# Fitting a nanobody to a gamma-glutamylcyclotransferase

The starting design is a nanobody that rests all three of its binding loops (CDR1, CDR2 and CDR3) against a gamma-glutamylcyclotransferase from Flavobacteriaceae. Every structure here is a computed model, and every outcome is a prediction rather than a measurement.

Target sequence: MQYLFTYGTLQNHEIQNHVFGRRLHGSRDILEAFRFSSEKIMGRYLVVEETKNTSDQIEGVVYELQQNELAMADQYEGEAYKKIEVSLKSGKIAWVYTKA

Starting design: QVQLVETGGGLVQAGGSLRLSCAASGNISRFDILGWYRQAPGKQRELVAAILGISATKYADSVQGRFTISRDNAKNAVYLQMNSLTPEDTAVYFCNAKEINRANPGTTSDYWGQGTQVTVSS

Predicted starting complex, target first:
């Protein structure tokens, strides 16, 4: 079981159904010491970057993924993002997609 | 308002190919999901192919390896290349575009074309 913190299109139910074959159930959480980059992928898609200031926060939703679903998320996000593991404000250890 | 118009349908022999085009009246780069659906008489509308987000694609199992979805943002168009057609591919094909609602990301605004008939004869 893995946690994935999301701040973009993976929160969308139709995207979830296409990518995972199911609607996900998640909880609100906060990613600290990150902000949205001023540069969006293709001028449209959000991406986060790390800061050194814990007052910089991203609100999002954390989902519990089945073992094989993290690979499905990797395929969806593609090469525009990289995945790192972080500690969320809740204390959960989760993956998050950031700028590659 | 965005309007979607499908072209390229028609009658084709089994084993043949068709290329469907979907012209958008607005800028298709704004859409988060672009897709083709089909509906045969007496059946439910089903997904054929979709482009998701940046570049991810999804295909129905029945068309995997035979059909290819693509987009051309400069021409404001979405395409479906259909190869190795069989009579089971006979249906009305619909173009679909969805924009994720930024204020409520769980939902989309949906736009549909009127459809184009594809008939595959044996």
């Amino acid at each position: 079981m893995q946690y994935l913190f999301t701040y973009g299109t993976l929160q969308n139910h139709e995207i979830q159904n296409h990518v995972f074959g199911r609607r996900l159930h998640g909880s609100r959480d906060i990613l600290e010491a990150f902000r949205f980059s001023s540069e969006k992928i293709m001028g449209r898609y959000l991406v986060v970057e790390e800061t050194k200031n814990t007052s910089d926060q991203i609100e999002g939703v954390v989902y519990e993924l089945q073992q094989n679903e993290l690979a499905m998320a990797d395929q969806y996000e593609g090469e525009a993002y990289k995945k790192i593991e972080v500690s969320l404000k809740s204390g959960k250890i989760a993956w998050v997609y950031t700028k590659a | 308002q965005v309007q979607l118009v499908e072209t390229g349908g028609g009658l084709v022999q089994a084993g043949g190919s068709l290329r469907l085009s979907c012209a958008a009246s607005g800028n298709i780069s704004r859409f988060d999901i672009l897709g083709w659906y089909r509906q045969a008489p007496g059946k439910q509308r089903e997904l054929v192919a979709a482009i998701l987000g940046i570049s991810a694609t999804k295909y129905a199992d029945s068309v995997q390896g035979r059909f290819t979805i693509s987009r051309d943002n400069a021409k404001n168009a979405v395409y479906l290349q259909m190869n190795s057609l069989t009579p089971e591919d006979t249906a009305v094909y619909f173009c679909n575009a969805k924009e994720i609602n930024r204020a409520n990301p769980g939902t989309t605004s949906d736009y549909w074309g009127q459809g184009t008939q594809v008939t595959v004869s044996s």

Residues are numbered sequentially along each chain, without an antibody numbering scheme. In the binder's CDR1, Asp32 forms a salt bridge with target Arg44 and a hydrogen bond with target Tyr45. In CDR2, Leu52 lies against target Ile15, His18 and Tyr76, while Ile54 meets target Ile41, Met42 and Tyr45. CDR3 runs past target Asn12 and His13, making backbone hydrogen bonds, and its Lys98 pairs with target Glu14.

Each design is made from, and compared with, the best so far, called the reference.

## The central contacts and their neighbors

What happens with valine in place of the binder's Asp32, histidine in place of Leu52 and lysine in place of Thr108? Predicted affinity falls sharply. The design has no reliably modeled position on the target, so its new contacts are unknown. Valine cannot make the salt bridge to target Arg44, and histidine brings polarity to a largely nonpolar patch, whereas Thr108 has little contact to lose. Either of the first two substitutions could plausibly do the damage.

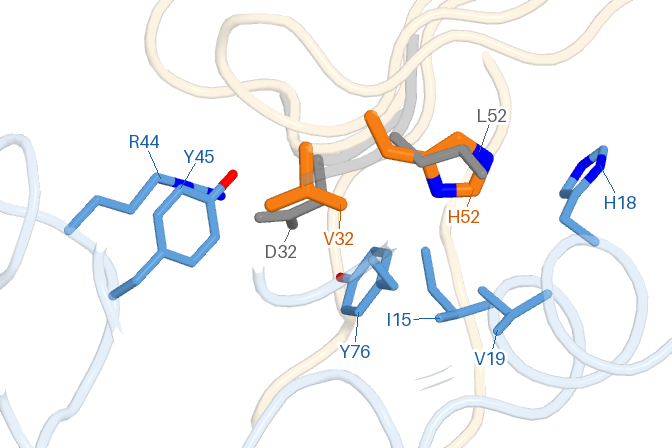
Histidine in place of Leu52 and valine in place of Asp32, laid onto the reference pose near target Ile15, His18, Arg44, Tyr45 and Tyr76, with old side chains gray, new ones orange and target residues blue. The close-ups each come from a single predicted structure, whose polar contacts are dashed; the text counts only contacts that most of the models share.

How does the binder fare with aspartate in place of Arg30, valine in place of Gly53 and arginine in place of Ile100, one in each loop? It is expected to be a weaker binder. Asp30 keeps the backbone hydrogen bond to target Arg44, and Arg100 lies against target Thr9 and Asn12 as isoleucine does. Val53 presses on target Thr9, Tyr45 and Tyr76, where glycine has little contact, while neighboring Leu52 loses target Ile15. Crowding or an awkwardly placed charge may be responsible.

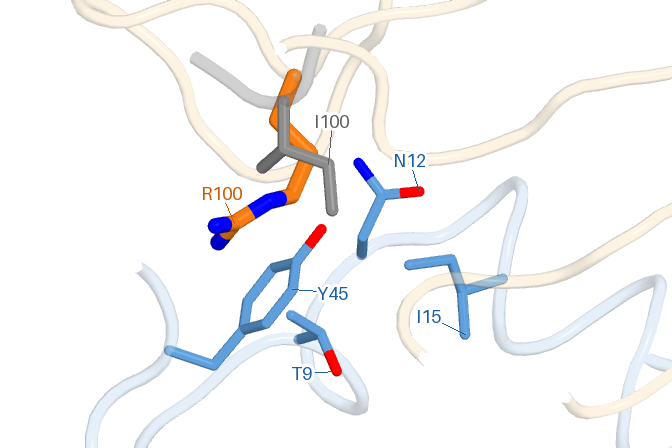
Arginine in place of Ile100, with target Thr9, Asn12, Ile15 and Tyr45.

What about valine in place of Ile54, in CDR2? Predicted affinity is essentially unchanged, and isoleucine stays. Valine is one carbon smaller but reaches the same target residues, Ile41, Met42 and Tyr45. This patch appears to accept either branched, nonpolar side chain.

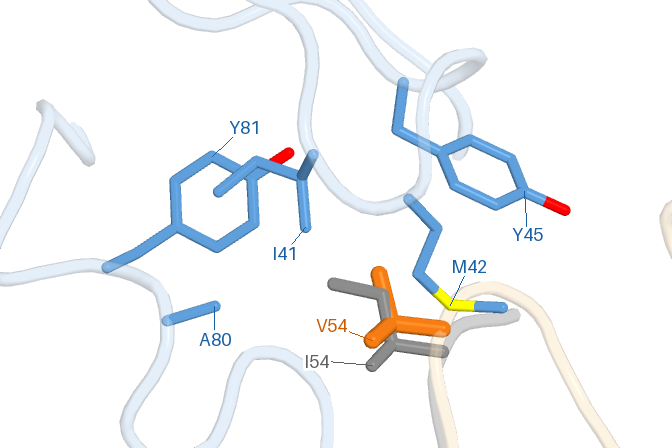
Valine in place of Ile54, with target Ile41, Met42, Tyr45 and Tyr81.

What follows from alanine in place of the binder's Gly53, glutamine in place of Arg102 and tyrosine in place of Gly106? The design is expected to bind about as well as the reference and is set aside. Ala53 gains contact with target Tyr45 and Tyr76, and Gln102 removes a positive charge near target Arg44. Tyr106 only skims the surface and lacks glycine's backbone hydrogen bond to target His13. Gains and losses may cancel, or each may matter little.

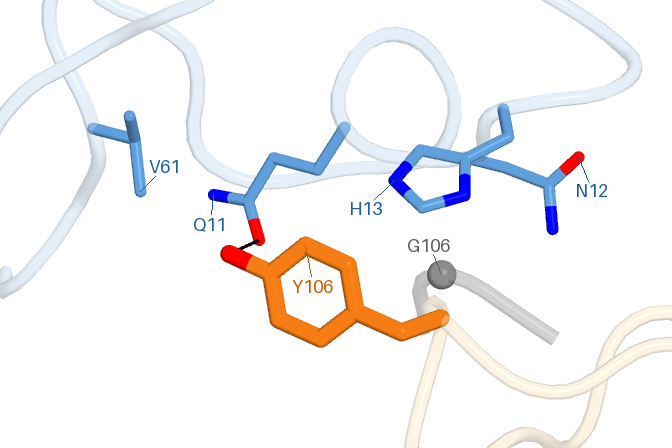
Tyrosine in place of Gly106, with target Gln11, Asn12, His13 and Val61.

## CDR1 and the target's Arg44 loop

What does methionine in place of the binder's Asp32 do on its own? Predicted affinity drops steeply. Methionine settles against target Thr9, Asn12 and Ile15, giving up the salt bridge to Arg44 and the hydrogen bond to Tyr45. New backbone hydrogen bonds from binder Ser29 and Gly53 come with lost contacts at binder Leu47, Leu52 and Gly106. Nonpolar contact seems a poor exchange for aspartate's charged grip.

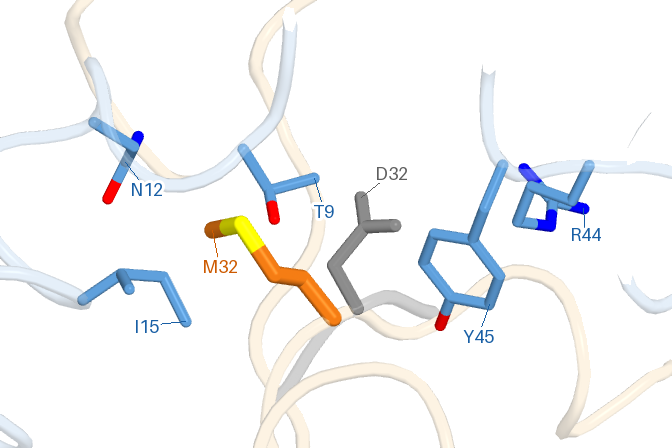
Methionine in place of Asp32, with target Thr9, Asn12, Ile15, Arg44 and Tyr45.

And tyrosine in place of the same Asp32? This is expected to be a much weaker binder, with no dependable placement on the target. Tyrosine can form hydrogen bonds, but it is bulky and neutral. Together with methionine and valine, it suggests that this site favors a compact, negatively charged partner for target Arg44.

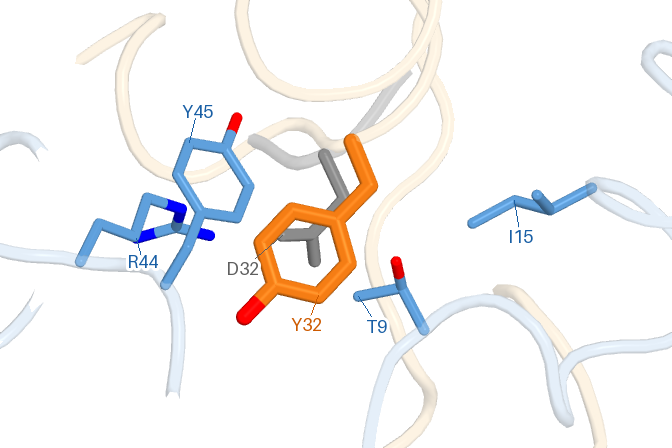
Tyrosine in place of Asp32, with target Thr9, Ile15, Arg44 and Tyr45.

How about aspartate in place of Ser29 and tyrosine in place of Arg30 in CDR1, with valine in place of Leu52 in CDR2? Predicted affinity falls a long way, and the modeled complex is too uncertain to read. In the reference, both CDR1 positions lie beside target Arg44, and Leu52 spans target Ile15, His18 and Tyr76. Valine may be too short for that span, although its effect cannot be separated from the others.

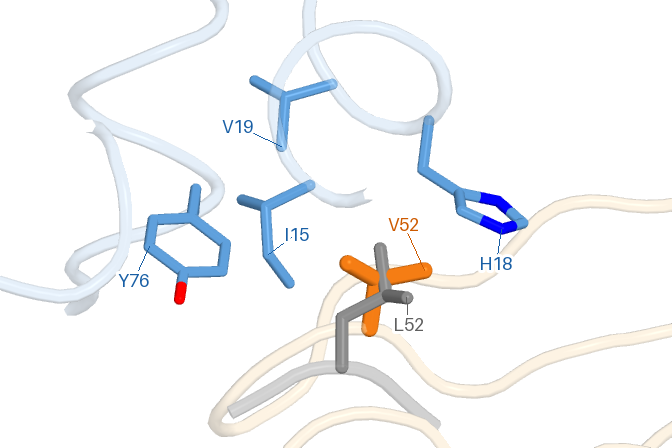
Valine in place of Leu52, with target Ile15, His18, Val19 and Tyr76.

What comes of histidine in place of the binder's Arg30? Predicted affinity holds about level, so the starting design remains the reference. The hydrogen bond to target Arg44 survives, as suits a bond made through the backbone. Binder Gly106 and Thr107 lose their backbone hydrogen bonds to the target, with no evident net cost.

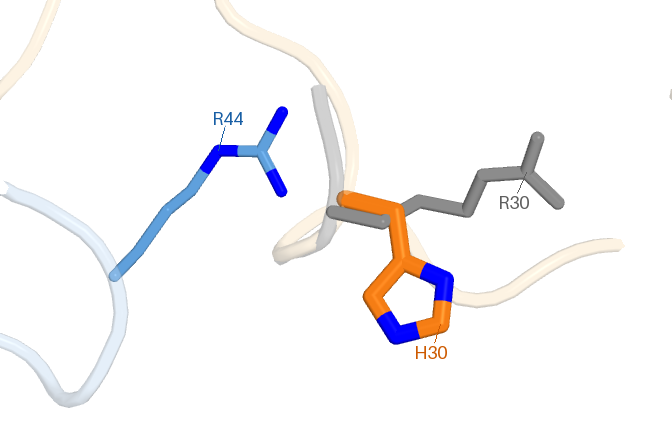
Histidine in place of Arg30, with target Arg44.

And aspartate in place of Arg30, by itself? Predicted affinity rises, and this design becomes the reference. The backbone hydrogen bond to target Arg44 is the same, so direct contacts do not explain the gain. A negative charge near that arginine may attract it from a distance, which would fit the lack of gain with mostly neutral histidine. The earlier design containing Asp30 therefore seems to owe its loss to Val53, Arg100 or both.

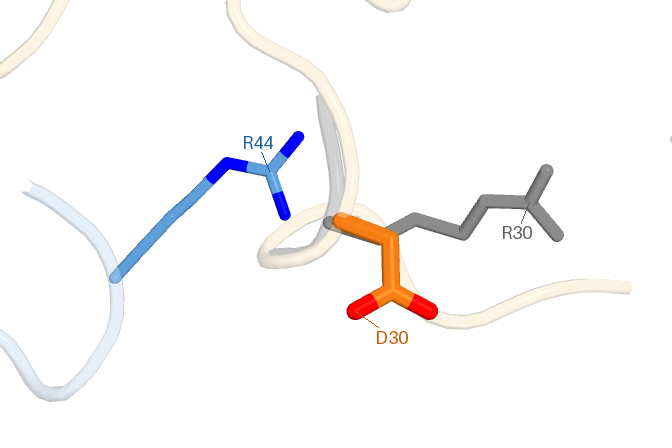
Aspartate in place of Arg30, with target Arg44.

## CDR3 along target Asn12, and CDR2 at target Tyr76

With Asp30 carried forward, what does alanine in place of the binder's Thr108 do? The design is expected to be a weaker binder. Threonine only brushes target Asn12, and alanine makes no lasting contact. Nearby, binder Gly106 and Thr107 lose their backbone hydrogen bonds, though Lys98 gains a salt bridge with target Glu14 and Ile100 reaches target Ile15. Threonine may help shape the loop despite touching so little.

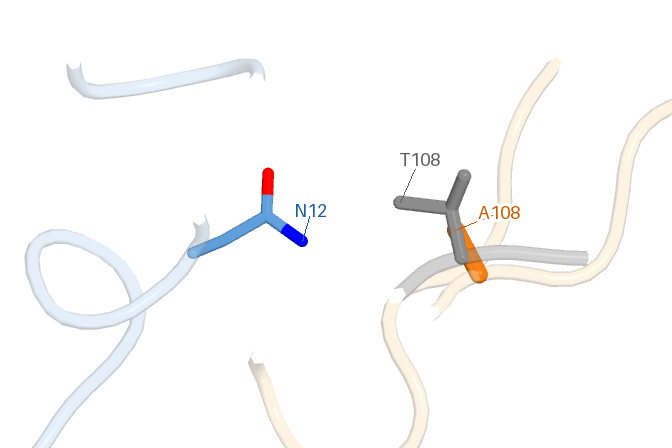
Alanine in place of Thr108, with target Asn12.

What if the binder has arginine in place of Asp30, serine in place of Ala56 and aspartate in place of Asn101? Predicted affinity falls markedly. Locally, little changes: Arg30 keeps the backbone bond to target Arg44, Ser56 still rests on target Tyr76, and position 101 has no steady partner. Elsewhere, CDR3 trades contacts, Leu47 loses target His18 and Leu52 loses target Ile15. Undoing Asp30 probably contributes, but the contacts do not clearly account for so large a fall.

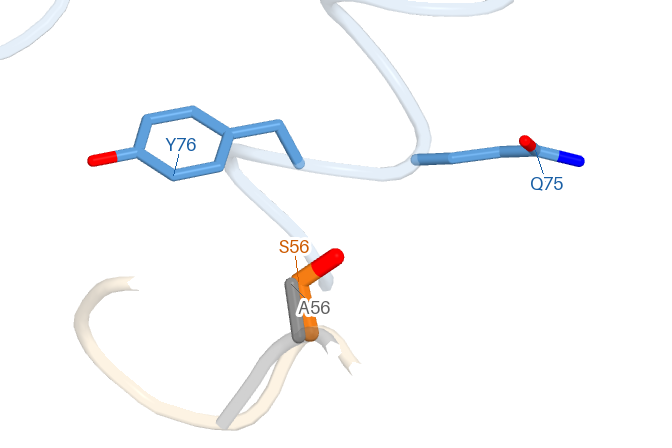
Serine in place of Ala56, with target Gln75 and Tyr76.

What is the effect of phenylalanine in place of Pro105, in CDR3? The design is expected to be a stronger binder and becomes the reference. Phenylalanine keeps the backbone hydrogen bond to target Asn12 and adds contact with target Gly8, Thr9 and Gln11. Binder Ile100 and Arg102 also gain contacts, while Leu52 loses target Ile15 and Gly106 and Thr107 lose backbone bonds. The broad ring probably helps by covering surface that proline cannot reach.

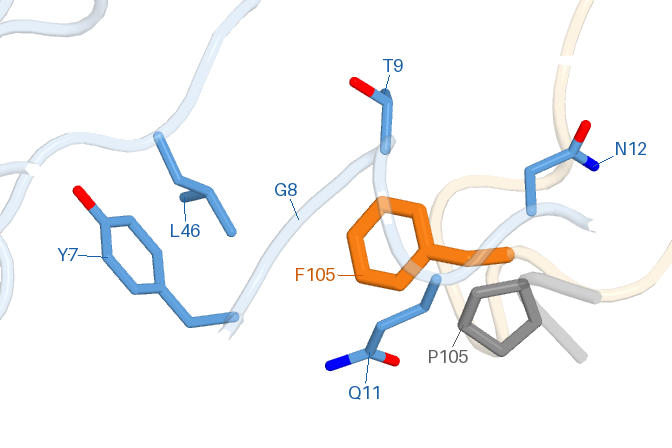
Phenylalanine in place of Pro105, with target Tyr7, Gly8, Thr9, Gln11 and Asn12.

On a binder now carrying Asp30 and Phe105, what about aspartate in place of Ala56, serine in place of Glu99 and threonine in place of Arg102? Predicted affinity hardly moves, and the reference stands. Asp56 keeps the contact with target Tyr76 and adds a hydrogen bond to target Gln75. Ser99 bonds to target Arg44, which glutamate only grazes. However, Thr102 largely withdraws from that arginine, and binder Lys58 loses target His18, perhaps offsetting the new bonds.

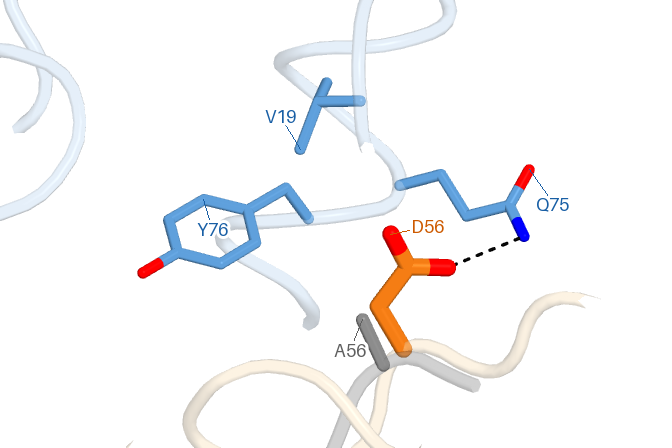
Aspartate in place of Ala56, with target Val19, Gln75 and Tyr76.

## Around target Ile15 and His18

How does alanine in place of the binder's Leu52 compare? Predicted affinity falls. Alanine still touches target His18 and Tyr76, but with much less nonpolar surface. Binder Ala56 gains a backbone bond to target His18, while Lys58 loses its bond there, Asp32 loses its bond to target Tyr45, and Ile54 leaves target Ile41. Leucine's bulk may keep the surrounding interface in position.

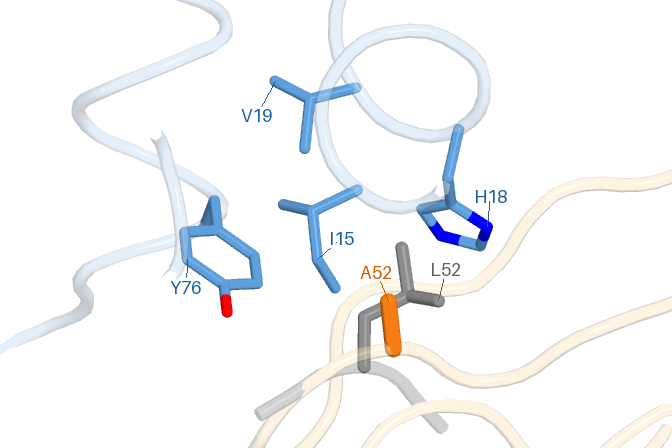
Alanine in place of Leu52, with target Ile15, His18, Val19 and Tyr76.

What results from glycine in place of the binder's Ile33, isoleucine in place of Leu52 and threonine in place of Ile100? A far weaker binder is expected, and no trustworthy arrangement of the complex emerges. In the reference, Ile33 and Ile100 both lean on target Ile15, and Leu52 on target His18 and Tyr76. Removing one side chain, reshaping another and making the third smaller and polar probably breaks up this nonpolar cluster, though no single substitution can be blamed.

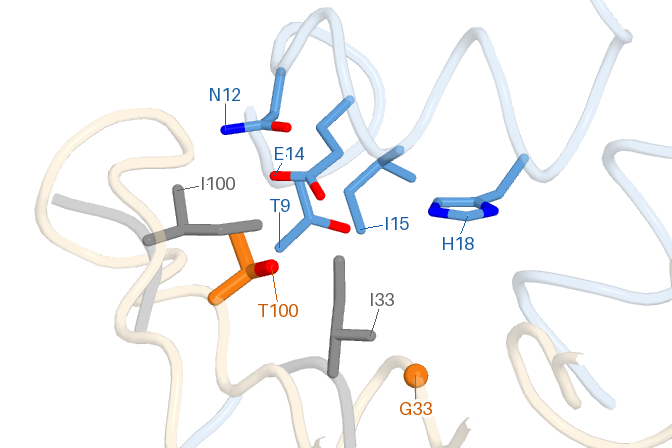
Threonine in place of Ile100 and glycine in place of Ile33, with target Thr9, Asn12, Glu14, Ile15 and His18.

## The edges of the interface

Does serine in place of Thr107, in CDR3, make a difference? Predicted affinity is much the same, and threonine is retained. Both residues make only glancing contact with target Asn12, so threonine's extra methyl group seems to contribute little here.

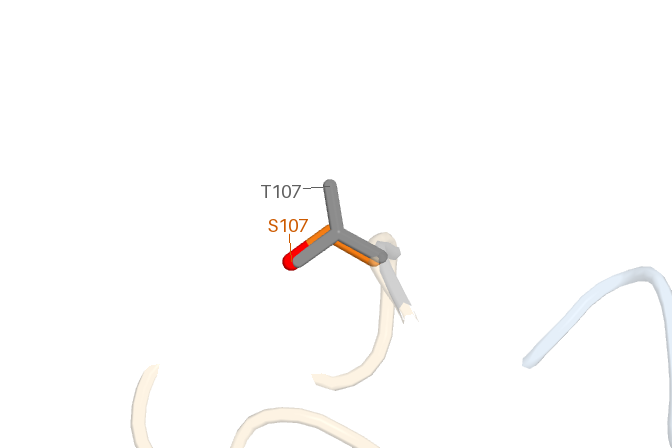
Serine in place of Thr107, with no target residue close enough to be drawn.

What happens with aspartate in place of the binder's Ala56, serine in place of Glu99 and arginine in place of Gly106? Predicted affinity rises, and all three substitutions enter the reference. Asp56 again adds a hydrogen bond to target Gln75, while Ser99 and Arg106, like the residues they replace, scarcely touch the target. Binder Leu52 regains target Ile15, Phe105 extends to target Tyr7 and Thr107 bonds to target Asn12, although Lys58 loses target His18.

Asp56 and Ser99 bring no predicted gain when combined with Thr102, so the new bond to target Gln75 is not a sufficient explanation. Keeping Arg102, adding Arg106 or both may help CDR3 settle against the surface.

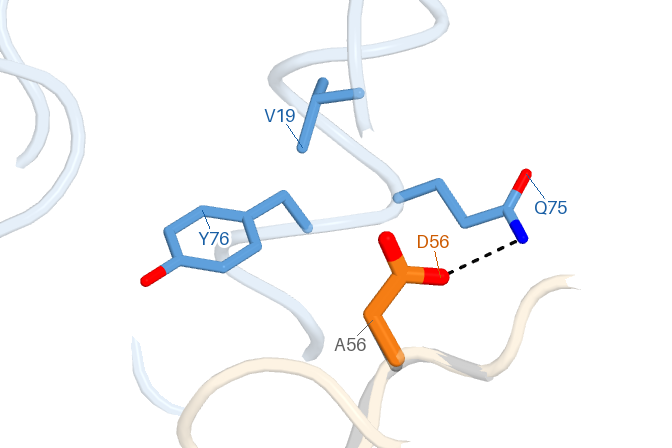
Aspartate in place of Ala56, with target Val19, Gln75 and Tyr76.

How does CDR3 respond to proline in place of Arg102, glutamate in place of Ala103 and leucine in place of Phe105? The design is expected to bind about equally well, and the reference is kept. Pro102 gives up arginine's contact with target Arg44, including a hydrogen bond to its backbone, but also removes a close pairing of positive charges. Position 103 has no steady contact either way. Leu105 retains target Gly8, Gln11 and the backbone bond to Asn12, while losing Tyr7 and Thr9. Reduced repulsion may balance the lost contacts.

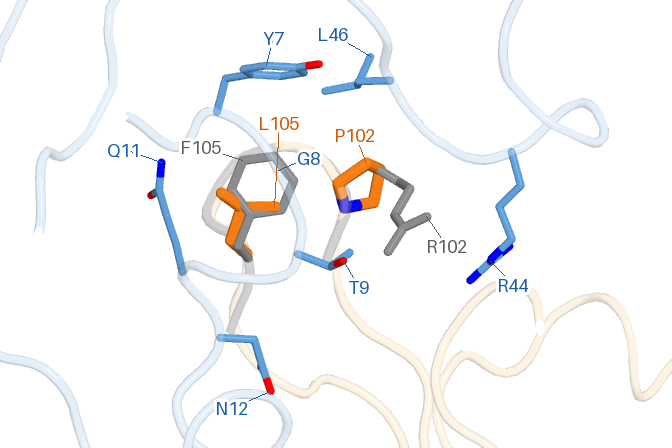
Leucine in place of Phe105 and proline in place of Arg102, with target Tyr7, Gly8, Thr9, Gln11, Asn12 and Arg44.

## The interface as a whole

The best design carries aspartate in place of Arg30, aspartate in place of Ala56, serine in place of Glu99, phenylalanine in place of Pro105 and arginine in place of Gly106. It is expected to be a much stronger binder than the starting design, and its interface is modeled with confidence.

Final design: QVQLVETGGGLVQAGGSLRLSCAASGNISDFDILGWYRQAPGKQRELVAAILGISDTKYADSVQGRFTISRDNAKNAVYLQMNSLTPEDTAVYFCNAKSINRANFRTTSDYWGQGTQVTVSS

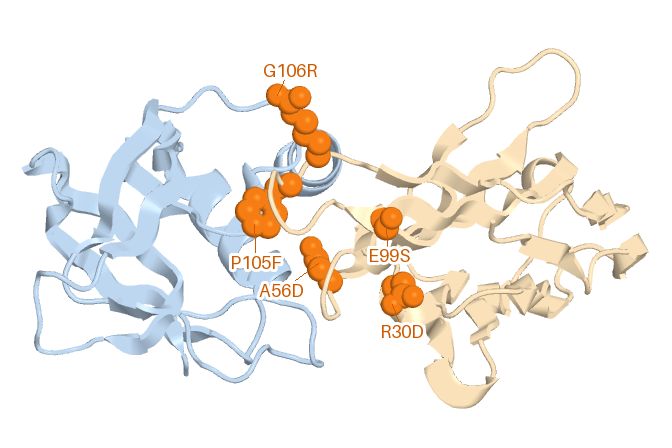
The whole final complex, with the target pale blue, the binder pale orange and the side chains that differ from the start as orange spheres.

The predictions favor a binder that meets target Arg44 with negative charge from CDR1. Asp32 supplies the salt bridge, and Asp30 appears to add attraction from nearby. They also favor substantial nonpolar side chains: leucine at binder position 52 against target Ile15, His18 and Tyr76, isoleucine or valine at 54 against target Ile41, Met42 and Tyr45, and phenylalanine at 105 over target Gly8, Thr9 and Gln11. Leucine at 105 is tolerated in one combination.

Binder Ile33 and Ile100 look worth keeping, and Asp56, Ser99 and Arg106 are favored as a set, though both conclusions rest on grouped substitutions. Binder positions 102 and 107 appear more permissive. The changes to avoid are replacing Asp32 with a neutral side chain, shrinking Leu52, stripping the nonpolar cover from target Ile15 and cutting binder Thr108 back to alanine.